Client: The target is a TadE-like protein from the bacterium Actinopolymorpha pittospori, possibly one domain of it, and the binder is a nanobody. What does its binding site look like?
Target: MVTLGMVWVVTAMTLQARCADAARDTARALARGESVLDSEADGRRSAPPGAHIAVGRGGGVATVEVRVDARPAWPVLAHLPPVTVSGRAVVALEPGTP
Starting nanobody: QVQLQESGGGLVQPGGSLRLSCAASGRTFSTSSMGWFRQAPGKGREFVASIGTDDDDTDYTDSVKGRFTISRDNAKNTMYLQMNNLKPEDTATYYCARNDGGWYVLGPDDADHWGQGTQVTVSS

This is the structural model for those sequences.
């Protein structure tokens, strides 16, 4: 029980780190002037399977949020509610950058 | 309490034009991202076009580029889709979609609100 619970916590932290990496990768692509669709594709490479990547612009910045819902694979823990983990990145855009 | 109402659909000959409108109720239209999707019978909803909070921040699916133009009028809380050079393949129910947080609407999971749909039929 305790050992499986600790493995689950580490798994969730790993997923959160991947979401953060994906958000940063997407944001860097946006800062380079890539389209929204191409930037999402770049970030998808780092993201957990099934993660949702949201992109927005406003006020001279681009914001990226990557989130995923996760549930333990072990039957003994399967009754636990899913955990939503996410990562977020914000980059400044120069005037005229798409 | 956001409601979206599409209008402007109808029957048109191939090569013709239609302009769809999506009137949005509620506050903060200017901070919302919007998009158009379509659904042919027996198929899933397909992305057509998206517009961000700025009216020049647009993206389109490849099959409609050069023929369709998405726009918005924040004073009237309305989004438009100008459809030119319509083809029989464009026949579908067109839905407008909105994200309240200003996130781009590129897929069905990105939409917070949907309209009821308006039918566009392109036939001789």
């Amino acid at each position: 029980m305790v050992t499986l619970g600790m493995v689950w916590v580490v798994t969730a932290m790993t997923l959160q780190a991947r979401c953060a990496d994906a958000a940063r990768d997407t944001a860097r692509a946006l800062a380079r002037g890539e389209s929204v669709l191409d930037s999402e594709a770049d970030g998808r490479r780092s993201a957990p399977p099934g993660a949702h990547i949201a992109v927005g612009r406003g006020g001279g910045v681009a914001t990226v949020e990557v989130r995923v819902d996760a549930r333990p694979a072990w039957p003994v823990l399967a009754h636990l509610p899913p955990v939503t983990v996410s990562g977020r990145a914000v980059v400044a855009l120069e005037p005229g950058t798409p | 309490q956001v409601q979206l109402q599409e209008s402007g659909g109808g029957l048109v000959q191939p090569g013709g034009s239609l302009r769809l409108s999506c009137a949005a109720s509620g506050r903060t239209f200017s901070t919302s991202s919007m998009g158009w999707f379509r659904q042919a019978p027996g198929k899933g909803r397909e992305f057509v076009a998206s517009i961000g909070t700025d009216d020049d921040d647009t993206d389109y699916t490849d099959s409609v580029k050069g023929r369709f133009t998405i726009s918005r009028d924040n004073a009237k809380n309305t989004m438009y889709l100008q459809m030119n050079n319509l083809k029989p393949e464009d026949t579908a129910t067109y839905y407008c979609a909105r994200n309240d947080g200003g996130w781009y609407v590129l897929g069905p999971d990105d939409a917070d609100h949907w309209g009821q749909g308006t039918q566009v039929t392109v036939s001789s």

Consultant: TadE-like proteins are associated with the machinery that builds bacterial adhesive pili. The site considered here joins a helix carrying V36, L37 and E40 to a strand running from H52 to G58, with T63 and E65 on a neighbouring strand. It is mostly small and greasy, with positive charge at R57 and exposed backbone along the strand. Numbers simply count along each chain, so they are not a standard antibody scheme.

Client: How are mutants judged, and what does the starting nanobody do there?

Consultant: Structures and effects are all computed, not measured: a structure prediction model scores each interface, and the scores are compared. The start is the first baseline, and the model cannot place it reliably, so its contacts cannot be read.

Client: Take D59S in CDR2 with Y104N and D110S in CDR3. What happens?

Consultant: Predicted affinity is lower, so the baseline stays. Two acidic residues and one aromatic give way to small or polar ones, but neither version has a reliable pose, and contacts cannot explain the drop.

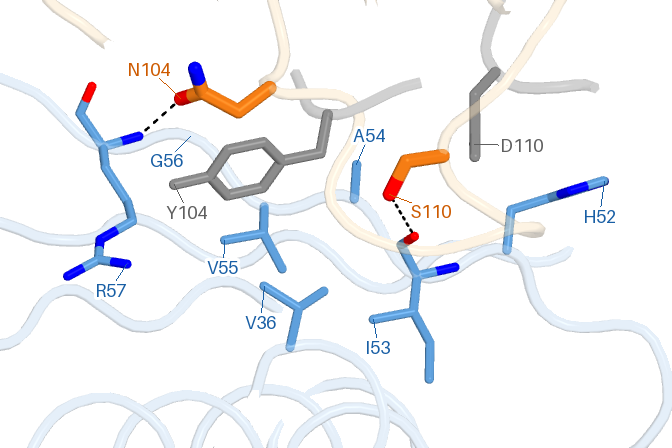
Close-up of Y104N and D110S, with the old side chains in gray, the new ones in orange and target residues including V36, H52, V55 and R57 in blue. These views use one predicted model apiece and draw its polar contacts as dashes; the text follows the consensus of the predictions, so the two can differ.

Client: And D57Q plus D59V in CDR2, with L106T in CDR3?

Consultant: This mutant is predicted to be harmless, roughly level with the baseline, which is kept. Two negative charges disappear and a greasy leucine becomes a smaller, more polar threonine. Without a dependable pose, there is no telling whether these effects are absent or cancel out.

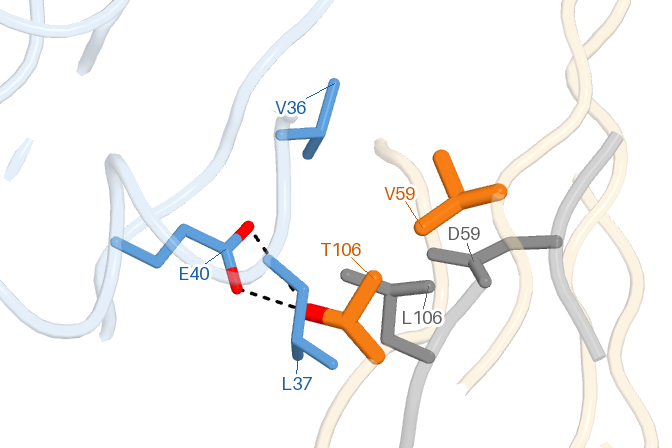
Close-up of L106T and D59V, with target residues V36, L37 and E40.

Client: What about T53S in CDR2 with Y104W and D110G in CDR3?

Consultant: It underperforms the baseline in silico and is not carried forward. Tryptophan at 104 keeps an aromatic ring but enlarges it, while glycine at 110 removes a side chain altogether. The interface remains unresolved, so no single replacement can be blamed.

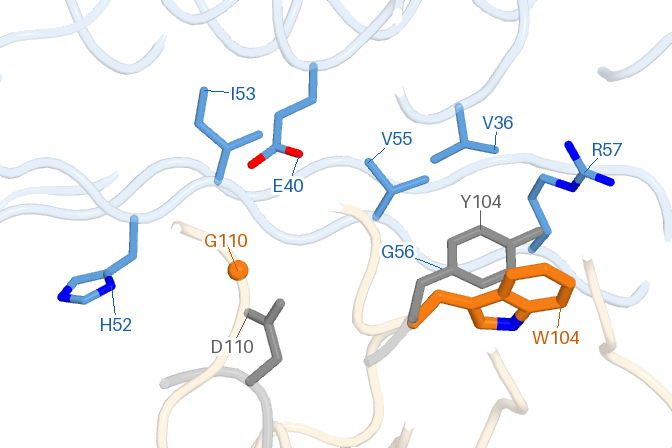
Close-up of Y104W and D110G, with target residues including V36, E40, H52, V55 and R57.

Client: Next, D57S in CDR2, with W103F and Y104K in CDR3?

Consultant: Predicted affinity decreases, and the baseline stands. Phenylalanine is a smaller aromatic than tryptophan, and lysine brings positive charge. That charge may suit a site containing the target's R57 poorly, though no readable contact confirms it.

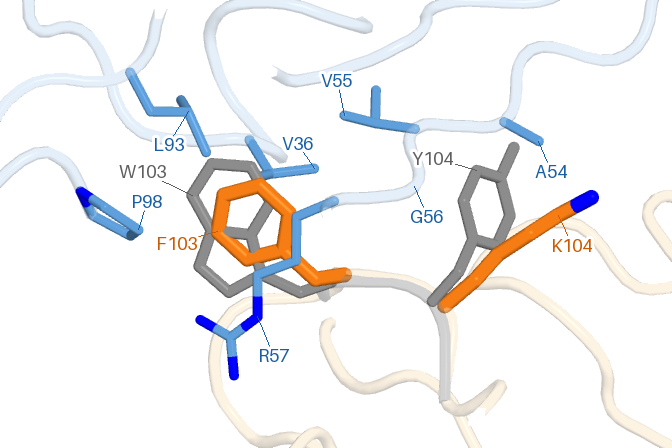
Close-up of W103F and Y104K, with the old binder laid onto the new pose and target residues including V36, V55, R57 and L93.

Client: D57N and D59R in CDR2, together with G102K in CDR3?

Consultant: The combination is predicted to be harmful, so the baseline does not change. It strips out two acids and adds two positive side chains. Repulsion from the target's own arginine is a plausible reason, but the contacts are again too uncertain to show it.

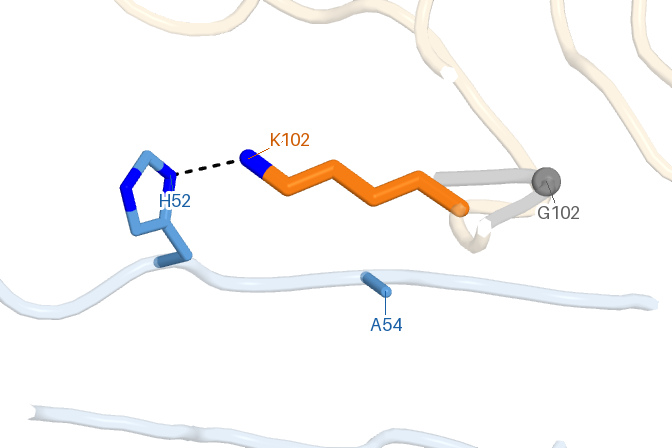
Close-up of G102K, with the old binder laid onto the new pose and target residues H52 and A54.

Client: Now three in CDR3: L106Y, G107R and D110L?

Consultant: Predicted affinity is about unchanged, and the baseline is retained. Tyrosine adds a ring and a hydroxyl at 106, arginine adds charge at 107, and leucine swaps an acid for a greasy chain at 110. With no trustworthy pose, their separate effects stay hidden.

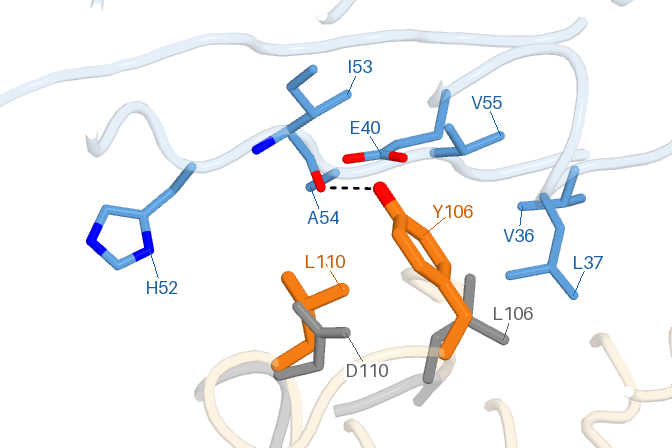
Close-up of L106Y and D110L, with target residues including V36, L37, H52, I53 and A54.

Client: D57H in CDR2 with D109M in CDR3?

Consultant: This mutant outperforms the baseline in silico and replaces it. Its contacts can now be read: the binder's H57 lies against the target's R57, and M109 rests on H52. An aromatic histidine can plausibly stack on arginine, but the two replacements arrive together and share the credit.

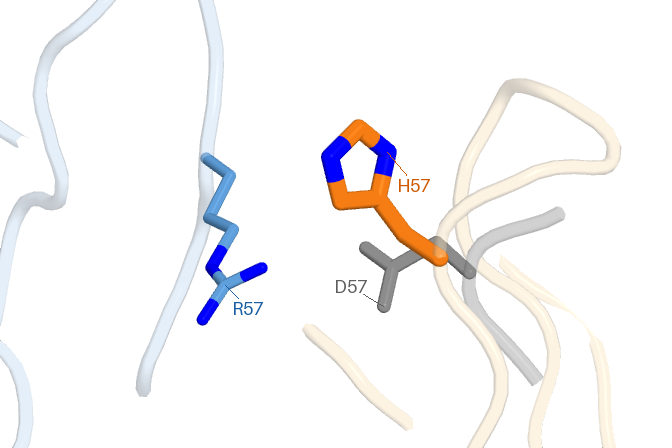
Close-up of D57H beside target residue R57.

Client: From there, L106Y and D110F in CDR3?

Consultant: Predicted affinity is much lower, and the baseline holds. In it, L106 nestles against V36 and L37 on the target's helix, while D110 touches H52 and hydrogen-bonds to it. The mutant loses its reliable pose, so the contacts show what is at stake but not why this pair fails.

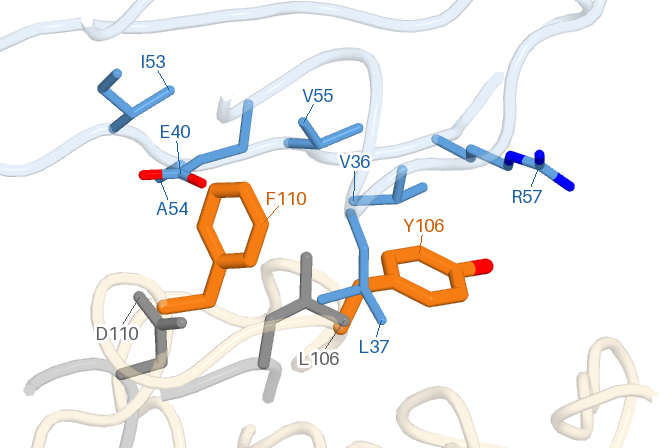
Close-up of D110F and L106Y, with target residues including V36, L37, I53, A54 and R57.

Client: D59M in CDR2, with G102R and M109E in CDR3?

Consultant: It underperforms in silico, leaving the baseline in place. There, D59 hydrogen-bonds to the backbone of V36, G102 only grazes G56, and M109 sits on H52; none of these is dependably placed in the mutant. Arginine at 102 may bring unwelcome positive charge near the target's R57, but the three effects are not separated.

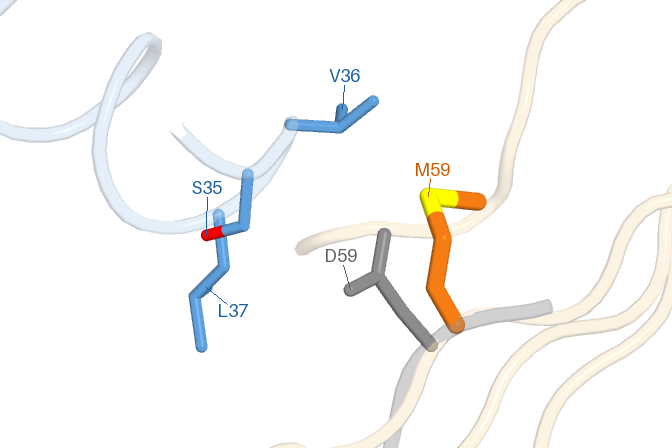
Close-up of D59M, with target residues S35, V36 and L37.

Client: W103K, Y104V and L106V, all in CDR3?

Consultant: Predicted affinity falls sharply, and the baseline is kept. W103 covers A54, V55, G56 and T63; Y104 lies over V36, V55, G56 and R57, while its backbone hydrogen-bonds with that of V55; L106 meets V36 and L37. The mutant has no dependable pose. Losing tryptophan's broad aromatic surface probably hurts on this small, greasy strand.

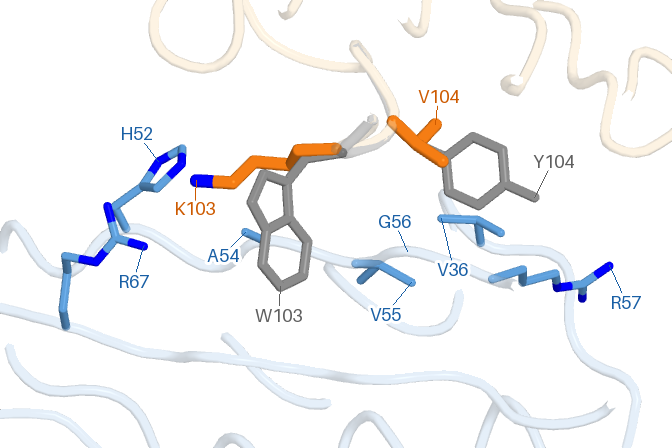
Close-up of W103K and Y104V, with the variant laid onto the earlier design's pose and target residues including V36, A54, V55 and R57.

Client: Y104W and D110F in CDR3?

Consultant: This pairing is predicted to be very harmful, and the baseline remains. Y104 contributes the strand contacts just described, and D110 the hydrogen bond to H52. Neither replacement settles into a reliable position, and the contacts do not reveal which is responsible.

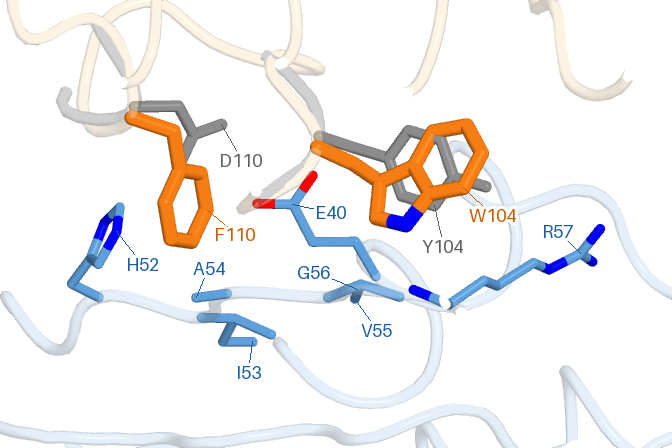
Close-up of Y104W and D110F, with the variant laid onto the earlier design's pose and target residues including E40, H52, I53, V55 and R57.

Client: Y104E, L106Y and D110F in CDR3?

Consultant: Predicted affinity is far higher, and this becomes the baseline. E104 keeps the backbone hydrogen bond with V55 and adds a salt bridge to R57, plus a side-chain hydrogen bond to that residue's backbone. Y106 still covers V36 and L37, reaches E40 and hydrogen-bonds to the backbone of I53. F110 gives up the H52 bond but covers I53 and A54. Elsewhere, D59 gains a salt bridge to R57.

L106Y plus D110F alone does badly on the same background, so adding Y104E is what turns the result around. Its negative charge opposite the target's arginine is the likely reason.

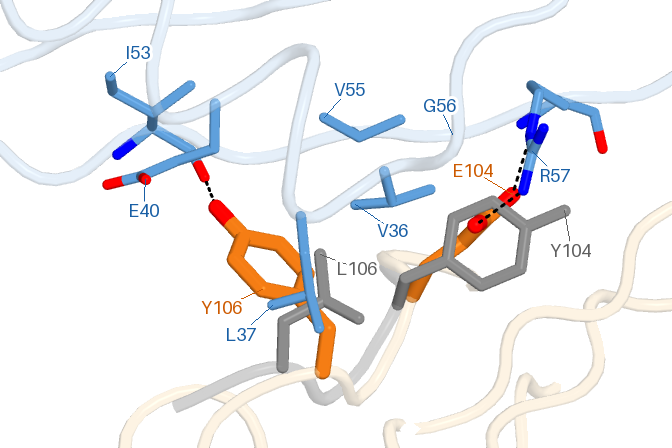
Close-up of Y104E and L106Y, with target residues including V36, L37, E40, I53, V55 and R57.

Client: G102S, W103I and F110A in CDR3?

Consultant: Predicted affinity is much lower, so the baseline stays. G102 barely contributes, but W103 spans A54, V55, G56, T63 and E65, and F110 covers I53 and A54. Isoleucine and alanine offer less surface and no aromatic ring, a likely handicap, and the mutant's pose is unreliable.

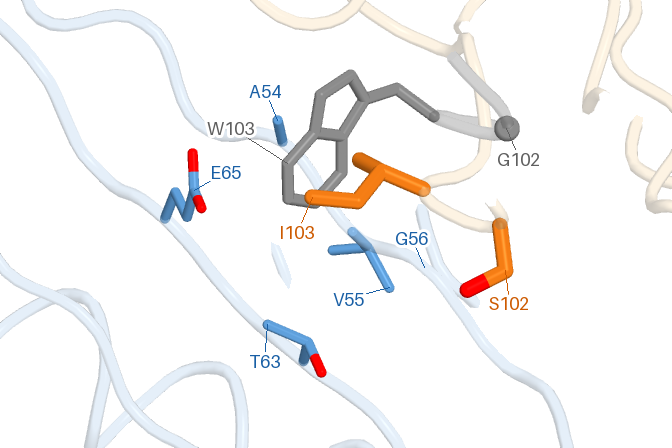
Close-up of W103I and G102S, with target residues A54, V55, G56, T63 and E65.

Client: T53G in CDR2, with G102F and M109D in CDR3?

Consultant: It outperforms in silico and becomes the new baseline. F102 now covers G56 and T63, where glycine had only grazed V55 and G56; its greasy ring probably suits this small-residue patch. Position 53 still just brushes R57, and 109, back to its starting aspartate, just brushes H52. D54 also gains contact with G58 and a hydrogen bond to the backbone of G59, while W103 loses G56 and Y106 loses L37. The gain belongs to the group, not to F102 alone.

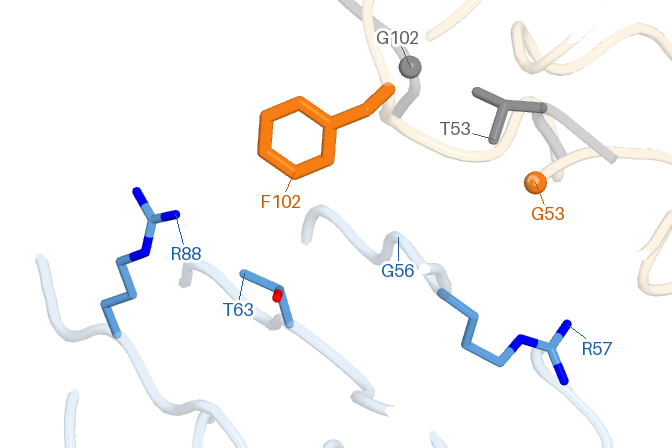
Close-up of G102F and T53G, with target residues G56, R57, T63 and R88.

Client: H57E in CDR2, with N99T and F110L in CDR3?

Consultant: Predicted affinity drops steeply, and the baseline is unchanged. H57 lies on the target's R57, N99 has no steady contact, and F110 covers H52, I53 and A54. Charge alone might make glutamate look attractive beside arginine, yet the mutant has no reliable pose. Losing the aromatic ring at 110 may contribute, but the replacements are not separated.

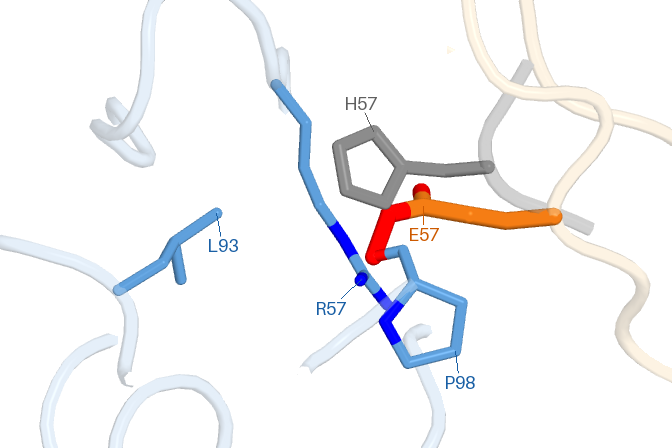
Close-up of H57E, with target residues R57, L93 and P98.

Client: F102S, Y106N and F110V in CDR3?

Consultant: This is predicted to be severely harmful, and the baseline holds. F102 covers G56 and T63, Y106 meets V36, E40 and V55 and bonds to the backbone of I53, and F110 covers H52, I53 and A54. Three aromatic rings vanish at once, which plausibly leaves too little greasy contact to hold the pose.

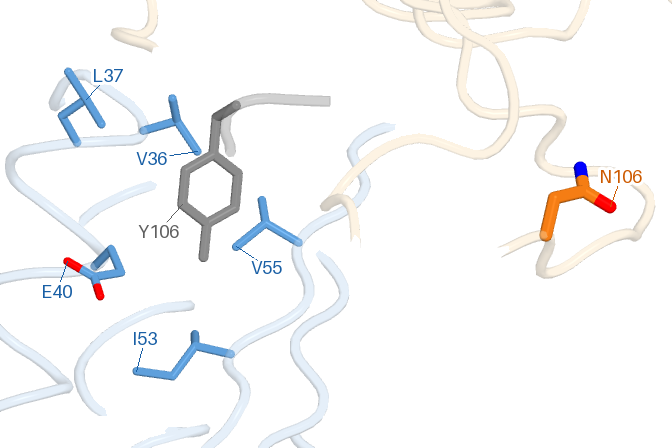
Close-up of Y106N, with the variant laid onto the earlier design's pose and target residues V36, L37, E40, I53 and V55.

Client: H57E in CDR2, with E104Y and F110A in CDR3?

Consultant: The mutant greatly underperforms in silico, and the baseline is kept. It puts at risk H57's contact with R57, F110's cover over H52, I53 and A54, and E104's bonds to V55 and R57. Tyrosine cannot form glutamate's salt bridge, a probable part of the loss, though the pose is too uncertain to apportion it.

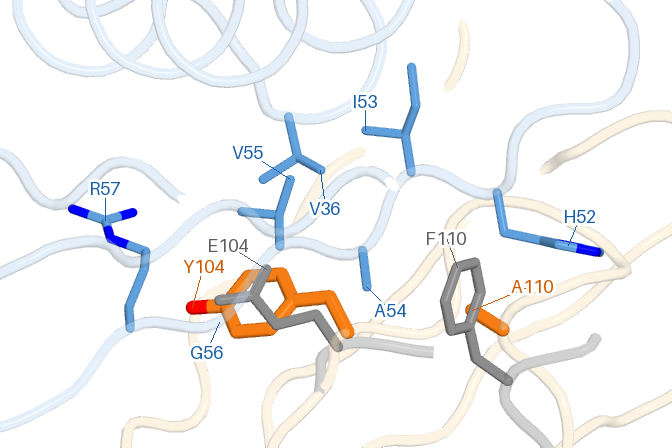
Close-up of E104Y and F110A, with target residues including V36, H52, I53, V55 and R57.

Client: Y106F and D109F in CDR3?

Consultant: Predicted affinity is far lower, and the baseline survives. Phenylalanine keeps the ring at 106 but lacks the hydroxyl, so it cannot make the side-chain hydrogen bond to the backbone of I53. That may matter, but D109F also puts a bulky ring where aspartate barely meets H52, and the two are not isolated.

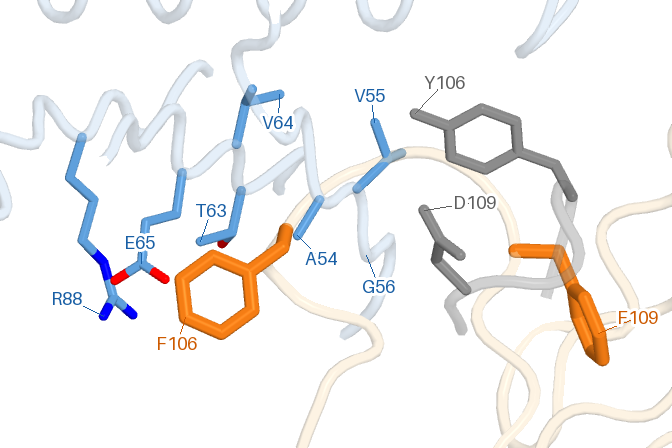
Close-up of Y106F and D109F, with the variant laid onto the earlier design's pose and target residues including A54, V55, T63, E65 and R88.

Client: Which design is best overall?

Consultant: The one carrying T53G, D57H, G102F, Y104E, L106Y and D110F relative to the start, with aspartate at 109. Its predicted affinity is far higher than the start's, though the model is only moderately confident in the interface, and real binding is unknown.
Final design: QVQLQESGGGLVQPGGSLRLSCAASGRTFSTSSMGWFRQAPGKGREFVASIGGDDDHTDYTDSVKGRFTISRDNAKNTMYLQMNNLKPEDTATYYCARNDGFWEVYGPDFADHWGQGTQVTVSS

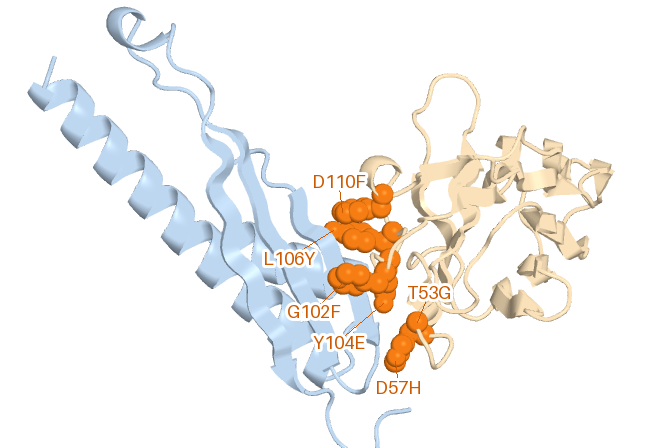
The whole final complex, with the target in pale blue, the binder in pale orange and the side chains that differ from the start as orange spheres.

Client: So what does this target want from a binder?

Consultant: The predictions favor an acid facing R57 and aromatic rings over the strand around it. The clearest lesson is glutamate at 104: it rescues the L106Y and D110F pair, and every mutant with another new residue there falls behind.

Around it, the predictions favor large aromatics. W103 covers A54, V55, T63 and E65, and mutants with phenylalanine, lysine or isoleucine there all do worse. Tyrosine at 106 offers both a ring and a hydrogen bond to I53's backbone; asparagine and phenylalanine appear only in losing groups. Phenylalanine at 110 covers H52, I53 and A54, but it pays off only alongside E104, and smaller greasy replacements then lose. Phenylalanine at 102 suits G56 and T63, whereas lysine, arginine and serine appear in weaker mutants.

In CDR2, histidine at 57 is favored against R57, and both mutants with glutamate there fail. Keeping D59 looks sensible for its contacts with R57 and V36, although valine is harmless in the original background. D54 bonds to G59's backbone but is never varied, so its importance is untested. Position 109 is less clear: methionine and aspartate both occur in improved designs, while glutamate and phenylalanine occur only in losing ones.

What to avoid is extra positive charge near R57, and shrinking the aromatic cluster. Most replacements are tested in groups, so these remain predicted preferences, not proven rules.